Substitutions in a nanobody designed against a Bacillus DUF2524 protein

The target, a DUF2524 domain-containing protein from Bacillus (possibly one domain of it): MELVQERKDDLNKKVMDKVQQLQVKFTQERTVELNDEMKQAMEEKIILESFISEQEGTIPDVVLVTLKQKIRRLNSDIKVCEARLKAYK

The starting nanobody, numbered sequentially rather than by an antibody scheme: QVQLVESGGGLVQTGGSLRLSCAASGRISDDYVFGWFRQAPGKEREFVSSIHWSFDITFYANSVKGRFTISRDNAKNTVYLQMNSLKAEDTAVYYCAAGNVGVVVFLSPRGYDYWGQGTQVTVSS

Folding the sequences together gives this model.
């Protein structure tokens, strides 16, 4: 009875320690992914802003509207990434 | 509601180094981007570098990559610009700016709501 319970307690602790290790690893991996996603979205925004600036006055209105809509979606994506990263703190 | 004060400008010879500081006070949002801009006489204000206030995400103008390093110290509410291998073309008034990351236009002053007074950097031959 006592020896069997001690082995179950040891096993439970090992499982709980492993679960905690996996949770930490998952959080670290997800944080890296979210930072990369946010950086990529910021880089795409810079590319689109640079293109609009370089082509000043020559971009057809319908194309310009589409590019600005993409930038607005990138701004939203950045804010979502920020909110998710704040949740892991 | 954010106030920005630049410091660290001055006169330096080509090849020299300077470190600019931007001290922020007031309510600083976790989603702010801090940017350095510069303006030489007779020229438009141009982007130099930027950093996210909460994350290690930085951008640099091509003209300063490898020579300038932006950093932050959140405990001191300060952003830094380490300028190495300075050239005559780096001569300008340097401005610190801050704004919401979803609003700022990274390569332009547009969307940055808060600005410092500027600090003069002069690089002599």
């Amino acid at each position: 009875m006592e020896l069997v319970q001690e082995r179950k307690d040891d096993l439970n602790k090992k499982v709980m320690d492993k679960v905690q290790q996996l949770q930490v690893k998952f959080t670290q991996e997800r944080t890296v992914e979210l930072n990369d996603e946010m950086k990529q979205a910021m880089e795409e925004k810079i590319i689109l802003e640079s293109f609009i600036s370089e082509q000043e006055g020559t971009i057809p209105d319908v194309v310009l509207v589409t590019l600005k809509q993409k930038i607005r979606r990138l701004n939203s994506d950045i804010k979502v990434c920020e909110a998710r990263l704040k949740a892991y703190k | 509601q954010v106030q920005l004060v630049e410091s660290g400008g001055g006169l330096v010879q080509t090849g020299g180094s300077l470190r600019l500081s931007c001290a922020a006070s007031g309510r600083i949002s976790d989603d702010y981007v801090f940017g350095w801009f510069r303006q030489a006489p007779g020229k438009e204000r141009e982007f130099v570098s930027s950093i996210h206030w909460s994350f290690d995400i930085t951008f640099y103008a091509n003209s300063v990559k490898g020579r300038f390093t932006i950093s932050r110290d959140n405990a001191k509410n300060t952003v830094y610009l380490q300028m190495n291998s300075l050239k005559a073309e780096d001569t300008a008034v340097y401005y610190c700016a801050a704004g919401n990351v979803g609003v700022v236009v990274f390569l332009s002053p547009r969307g940055y709501d808060y600005w410092g007074q500027g600090t003069q950097v002069t690089v002599s031959s």

None of these binders has been made or assayed; all structures and effects on binding are computed predictions.

Round 1. What does Asn100Arg/Val103Asp/Val104Ile do in the binder's CDR3? Asn100 hydrogen-bonds to target Lys79, Val103 grazes target Lys45, and Val104 makes a backbone hydrogen bond to that same lysine. Prediction: the set is beneficial and becomes the parent sequence. Ile104 keeps the backbone bond, Arg100 and Asp103 have no stable partners, and binder Asp31 loses its salt bridge to target Lys79. These contacts do not explain the gain, and no single substitution can be credited.

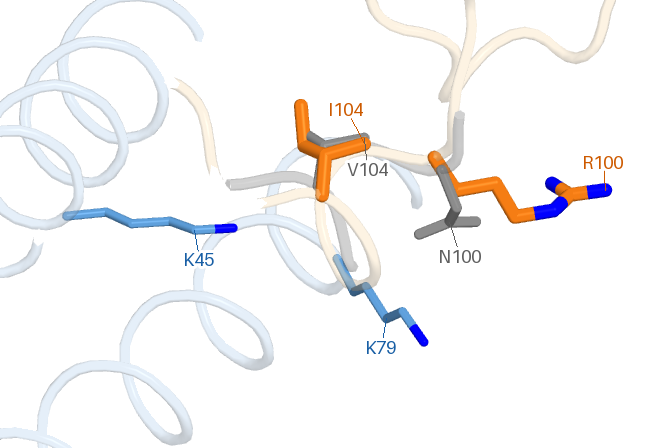
Val104Ile and Asn100Arg near target Lys45 and Lys79, with old side chains in gray, new ones in orange and target residues in blue. The close-ups each come from a single predicted structure, whose polar contacts are dashed; the discussion ignores those that don't recur across predictions.

Round 2. How does the parent sequence respond to Ile57Leu/Val101Thr/Val105Pro? In CDR2, Ile57 rests on target Met38, Lys39 and Met42. In CDR3, Val101 touches target Met42 and Ile78 and bonds through its backbone to Lys45, while Val105 meets target Glu49. Prediction: the combination is strongly deleterious, and no reliable pose emerges. Threonine adds polarity at a nonpolar contact and proline constrains the backbone, but their effects cannot be separated from the leucine's.

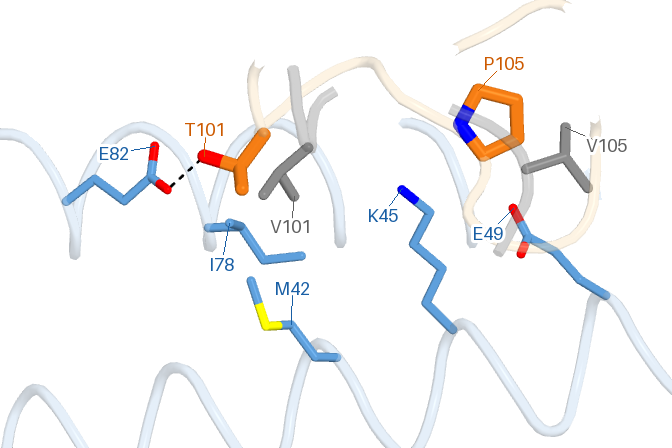
Val101Thr and Val105Pro beside target Met42, Lys45, Glu49, Ile78 and Glu82.

Round 3. What happens with Asp30Asn, at a CDR1 residue that lies against target Lys86? Prediction: this substitution is deleterious and leaves the binder's placement uncertain. Asparagine has nearly the shape of aspartate but no charge, so a lost attraction to the lysine is the likely cause.

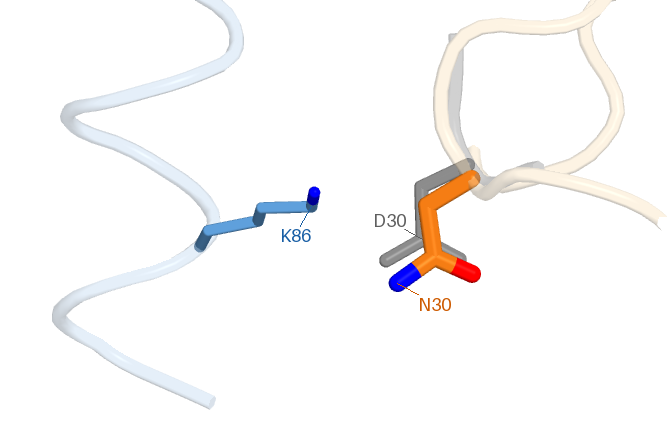
Asp30Asn next to target Lys86.

Round 4. What is the effect of Phe59Arg/Gly102Gln/Phe106Tyr? Phe59 in CDR2 covers target Met42, Glu43 and Ile46. In CDR3, Gly102 brushes target Asn75, while Phe106 sits on target Met42, Lys45 and Ile46 and makes a backbone hydrogen bond to Glu49. Prediction: together they are highly deleterious, with no dependable pose. All three add polar groups and length, so crowding or buried polarity could be responsible.

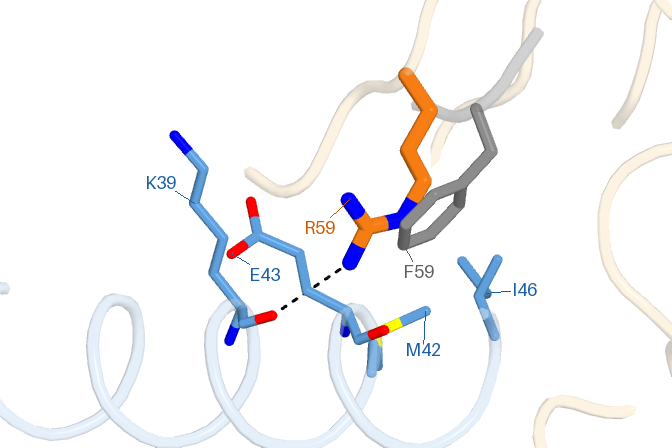
Phe59Arg with target Lys39, Met42, Glu43 and Ile46.

Round 5. What follows from Leu107Phe, where the CDR3 leucine contacts target Ile46 and Ser50? Prediction: the substitution is beneficial and is carried forward. Phe107 rests on target Ile46 and gains no new partner. Its broader ring may cover that nonpolar helical side chain more effectively.

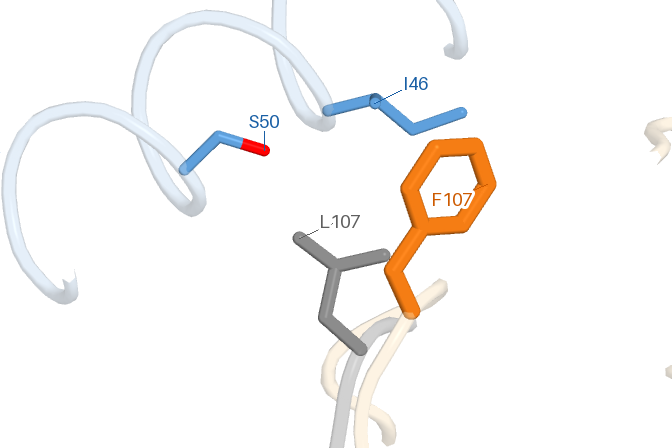
Leu107Phe beside target Ile46 and Ser50.

Round 6. How does Ser54Lys/Val101Phe/Phe107Tyr fare? Ser54 in CDR2 has no lasting contact. In CDR3, Val101 touches target Ile78 and bonds through its backbone to Lys45, and Phe107 lies on target Ile46. Prediction: the effect is strongly deleterious, and the binder shifts. Lys54 hydrogen-bonds to target Asn35, Phe101 additionally packs against target Met42, Lys45 and Ile46, and Tyr107 bonds to target Ser50. Binder Asp103 gains a salt bridge to target Lys79, but binder Asp30 and His52 let go of target Lys86 and Glu82, respectively. The bulk at 101 may displace the binder, though it is not tested alone. New contacts do not guarantee a better design.

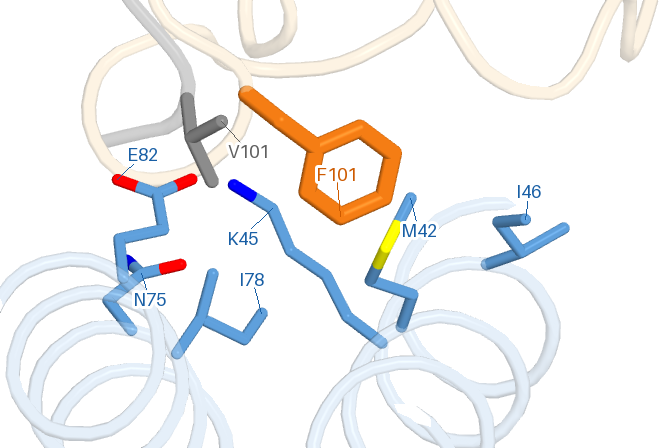
Val101Phe among target Met42, Lys45, Ile46, Asn75, Ile78 and Glu82.

Round 7. What does Phe59Asp do to the CDR2 position that covers target Met42, Glu43 and Ile46? Prediction: it is beneficial and joins the parent sequence. Asp59 only skims target Ile46, and the pose shifts. Binder Asp30 moves its salt bridge from target Lys86 to Lys89, binder Asp31 meets target Glu82 as binder His52 leaves it, and binder Phe55 reaches target Asn35. Removing the ring may let the whole binder settle more favorably.

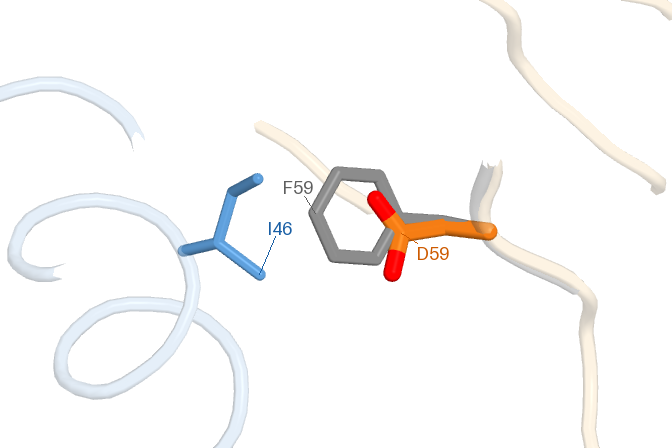
Phe59Asp near target Ile46, with the two binders superimposed.

Round 8. What comes of Phe55Asn, at a CDR2 ring lying across target Asn35, Met38 and Lys39? Prediction: a strongly deleterious change, after which the binder cannot be placed reliably. A small amide probably cannot replace the broad nonpolar face that phenylalanine offers to the methionine and the lysine's hydrocarbon stem.

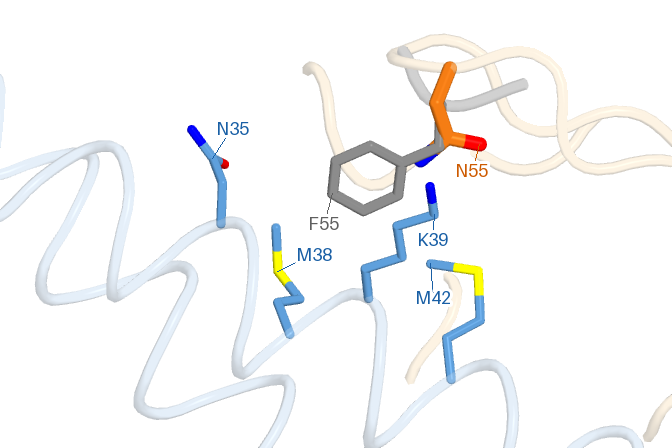
Phe55Asn overlaid on the parent complex near target Asn35, Met38, Lys39 and Met42.

Round 9. How does Asp30Tyr/Arg100Lys/Phe106Ile affect the design? Asp30 in CDR1 forms a salt bridge with target Lys89. In CDR3, Arg100 is near the like-charged target Lys86, and Phe106 contacts target Met42, Lys45, Ile46 and Glu49, with a backbone bond to the last. Prediction: the trio is markedly deleterious and yields no trustworthy pose. Losing the acid at 30 fits round 3, but losing the ring at 106 could matter as much.

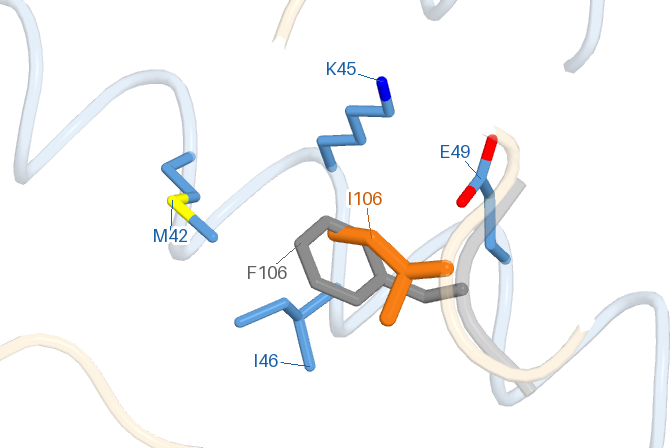
Phe106Ile with target Met42, Lys45, Ile46 and Glu49.

Round 10. What does Phe107Tyr do by itself, where the CDR3 ring touches target Ile46 and Ser50? Prediction: it is neutral, and the parent sequence keeps phenylalanine. Tyr107 holds both contacts and extends to target Glu49 and Ser53. The hydroxyl appears to fit among these polar neighbors without adding much. This suggests that the other substitutions drove the loss in round 6, although the parent has changed since.

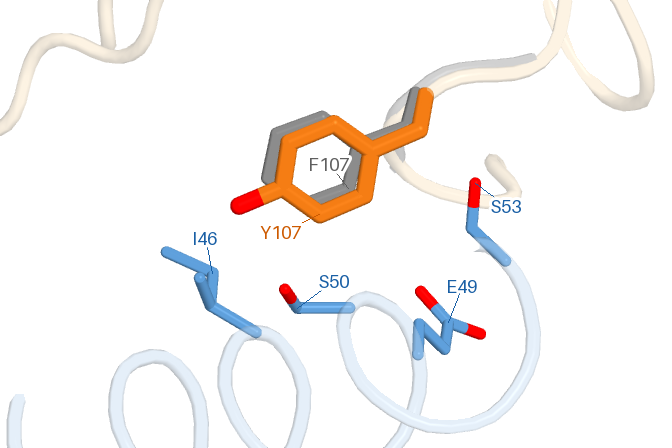
Phe107Tyr beside target Ile46, Glu49, Ser50 and Ser53.

Round 11. What results from Gly102Ala, at a CDR3 residue in light contact with target Lys45, Asn75, Ile78 and Lys79? Prediction: the added methyl group is strongly deleterious. The binder adopts a different pose, with Ala102 against target Arg30 and Tyr88. The original site probably lacks room for a side chain, or requires a backbone conformation that favors glycine. Either would also fit round 4, which included glutamine here.

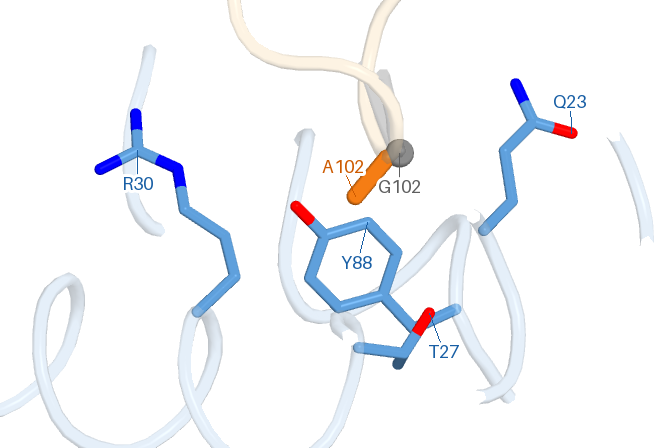
Gly102Ala with target Gln23, Thr27, Arg30 and Tyr88, the two binders superimposed.

Round 12. What about Asp31Asn, where the CDR1 aspartate lies against the likewise negative target Glu82? Prediction: the substitution is beneficial and is kept. Asn31 hydrogen-bonds to target Glu82 and also touches Met38, while binder Ser29 gains its own hydrogen bond to that glutamate. The amide likely replaces repulsion with a hydrogen-bond donor of similar size. The same exchange has the opposite result in round 3, where the neighbor is a lysine.

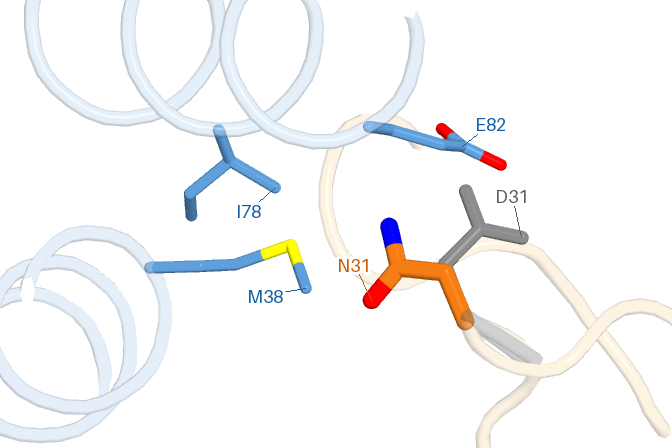
Asp31Asn near target Met38, Ile78 and Glu82.

Round 13. How does Asn31Lys compare, given that this CDR1 asparagine touches target Met38 and hydrogen-bonds to Glu82? Prediction: lysine is deleterious and is not adopted. It lies against target Glu82 without forming a salt bridge, and the Met38 contact and the hydrogen bonds from binder positions 29 and 31 disappear. A short, well-placed donor seems to matter more here than an opposite charge.

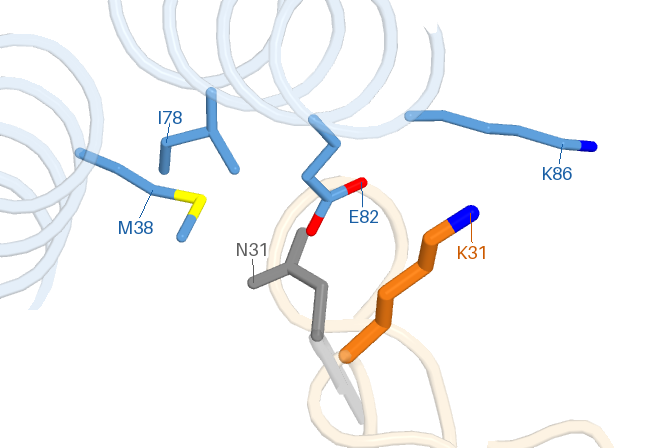
Asn31Lys near target Met38, Ile78, Glu82 and Lys86.

Round 14. What is the effect of Arg27Phe, at a CDR1 position with no persistent target contact? Prediction: the swap is neutral, so arginine stays. Phe27 finds no partner either, which probably explains why such different side chains perform alike.

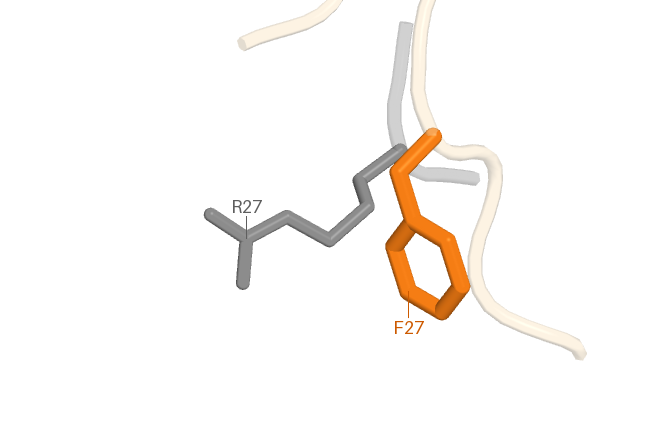
Arg27Phe, with no target residue near enough to draw.

Round 15. What happens with Asp59Ser, where the CDR2 aspartate just reaches target Ile46? Prediction: the result is neutral, leaving the parent sequence unchanged. Ser59 makes the same faint contact. Binder Phe107 adds a contact with target Glu49, while binder Ser29 and Val101 lose theirs with target Glu82 and Ile78, respectively. Since serine does about as well, the gain in round 7 probably comes from shedding the ring rather than adding a charge.

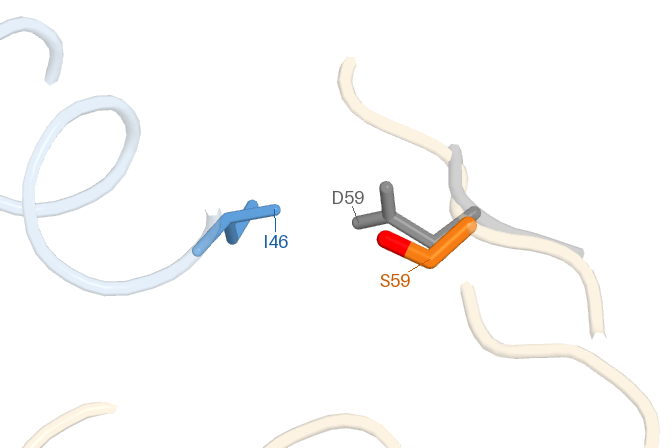
Asp59Ser near target Ile46.

Round 16. How does the design take Phe55Leu/Ile104Pro/Phe106Val? Phe55 in CDR2 spans target Asn35, Met38 and Lys39. In CDR3, Ile104 makes a backbone bond to target Lys45, and Phe106 lies on target Met42, Lys45, Ile46 and Glu49, bonding through its backbone to the last. Prediction: the set is severely deleterious, with no convincing pose. Two rings shrink and proline restricts the loop, and any of these could account for the loss.

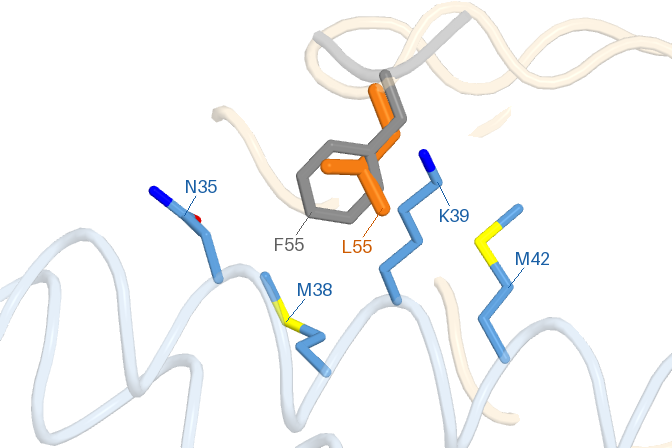
Phe55Leu overlaid on the parent complex near target Asn35, Met38, Lys39 and Met42.

Round 17. What does Phe107Glu do at the CDR3 position resting on target Ile46 and Ser50? Prediction: glutamate is strongly deleterious, and the pose becomes uncertain. It probably gives up nonpolar cover of the isoleucine while bringing a negative charge near target Glu49. That fits the whole series here, in which the two aromatic residues do best.

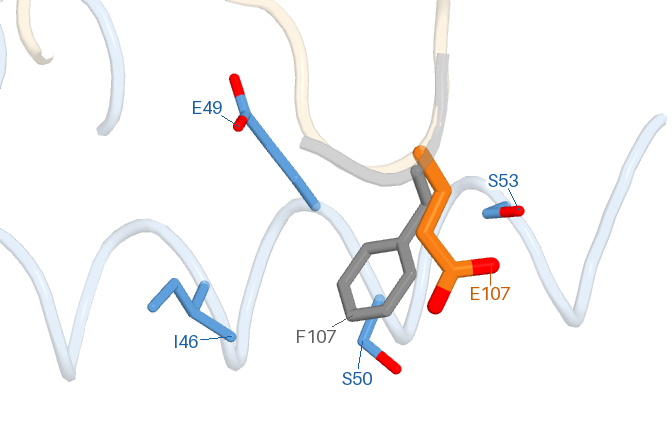
Phe107Glu overlaid on the parent complex near target Ile46, Glu49, Ser50 and Ser53.

The best design is the parent sequence from round 12, carrying Asp31Asn/Phe59Asp/Asn100Arg/Val103Asp/Val104Ile/Leu107Phe. It is predicted to be a large improvement on the start, with a confidently modelled interface.

Its sequence: QVQLVESGGGLVQTGGSLRLSCAASGRISDNYVFGWFRQAPGKEREFVSSIHWSFDITDYANSVKGRFTISRDNAKNTVYLQMNSLKAEDTAVYYCAAGRVGDIVFFSPRGYDYWGQGTQVTVSS

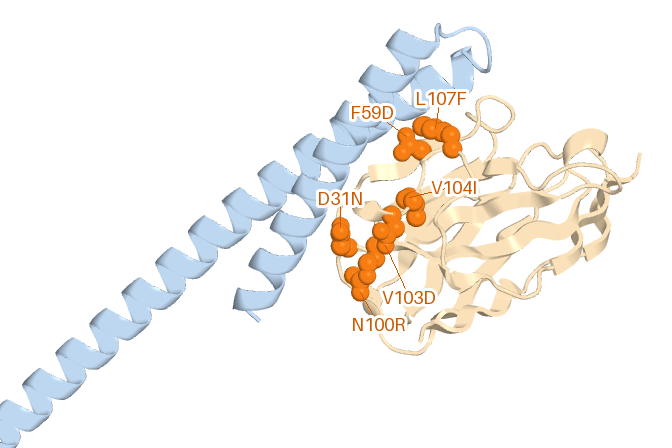
The final complex, with the target in pale blue, the binder in pale orange and side chains that differ from the start as orange spheres.

What does this target want from a binder? The predictions favor nonpolar cover along the helical face running from target Asn35 to Ser50. The binder supplies it with Phe55, His52 and Ile57 in CDR2 and Val101, Phe106 and Phe107 in CDR3. Single substitutions support phenylalanine at 55 and phenylalanine or tyrosine at 107. The case for Ile57, Val101 and Phe106 is less direct, since they change only in combinations. Binder residues 101, 104 and 106 also make backbone hydrogen bonds to target Lys45 or Glu49, and glycine at 102 appears to let this loop fit.

Around target Lys79, Glu82 and Lys89, the predictions favor matched polar groups: an acid at binder position 30 facing Lys89, and neutral donors at 29 and 31 facing Glu82. In the final model, binder Arg100 and Asp103 also form salt bridges with target Glu82 and Lys79, respectively, though neither is tested alone. Binder position 59 does better with a small polar residue than with phenylalanine, and 27 tolerates either residue tried.

The predictions argue against removing the charge at binder position 30, placing aspartate or lysine at 31, trading the ring at 55 for a small polar group, adding a side chain at 102, or putting an acid at 107.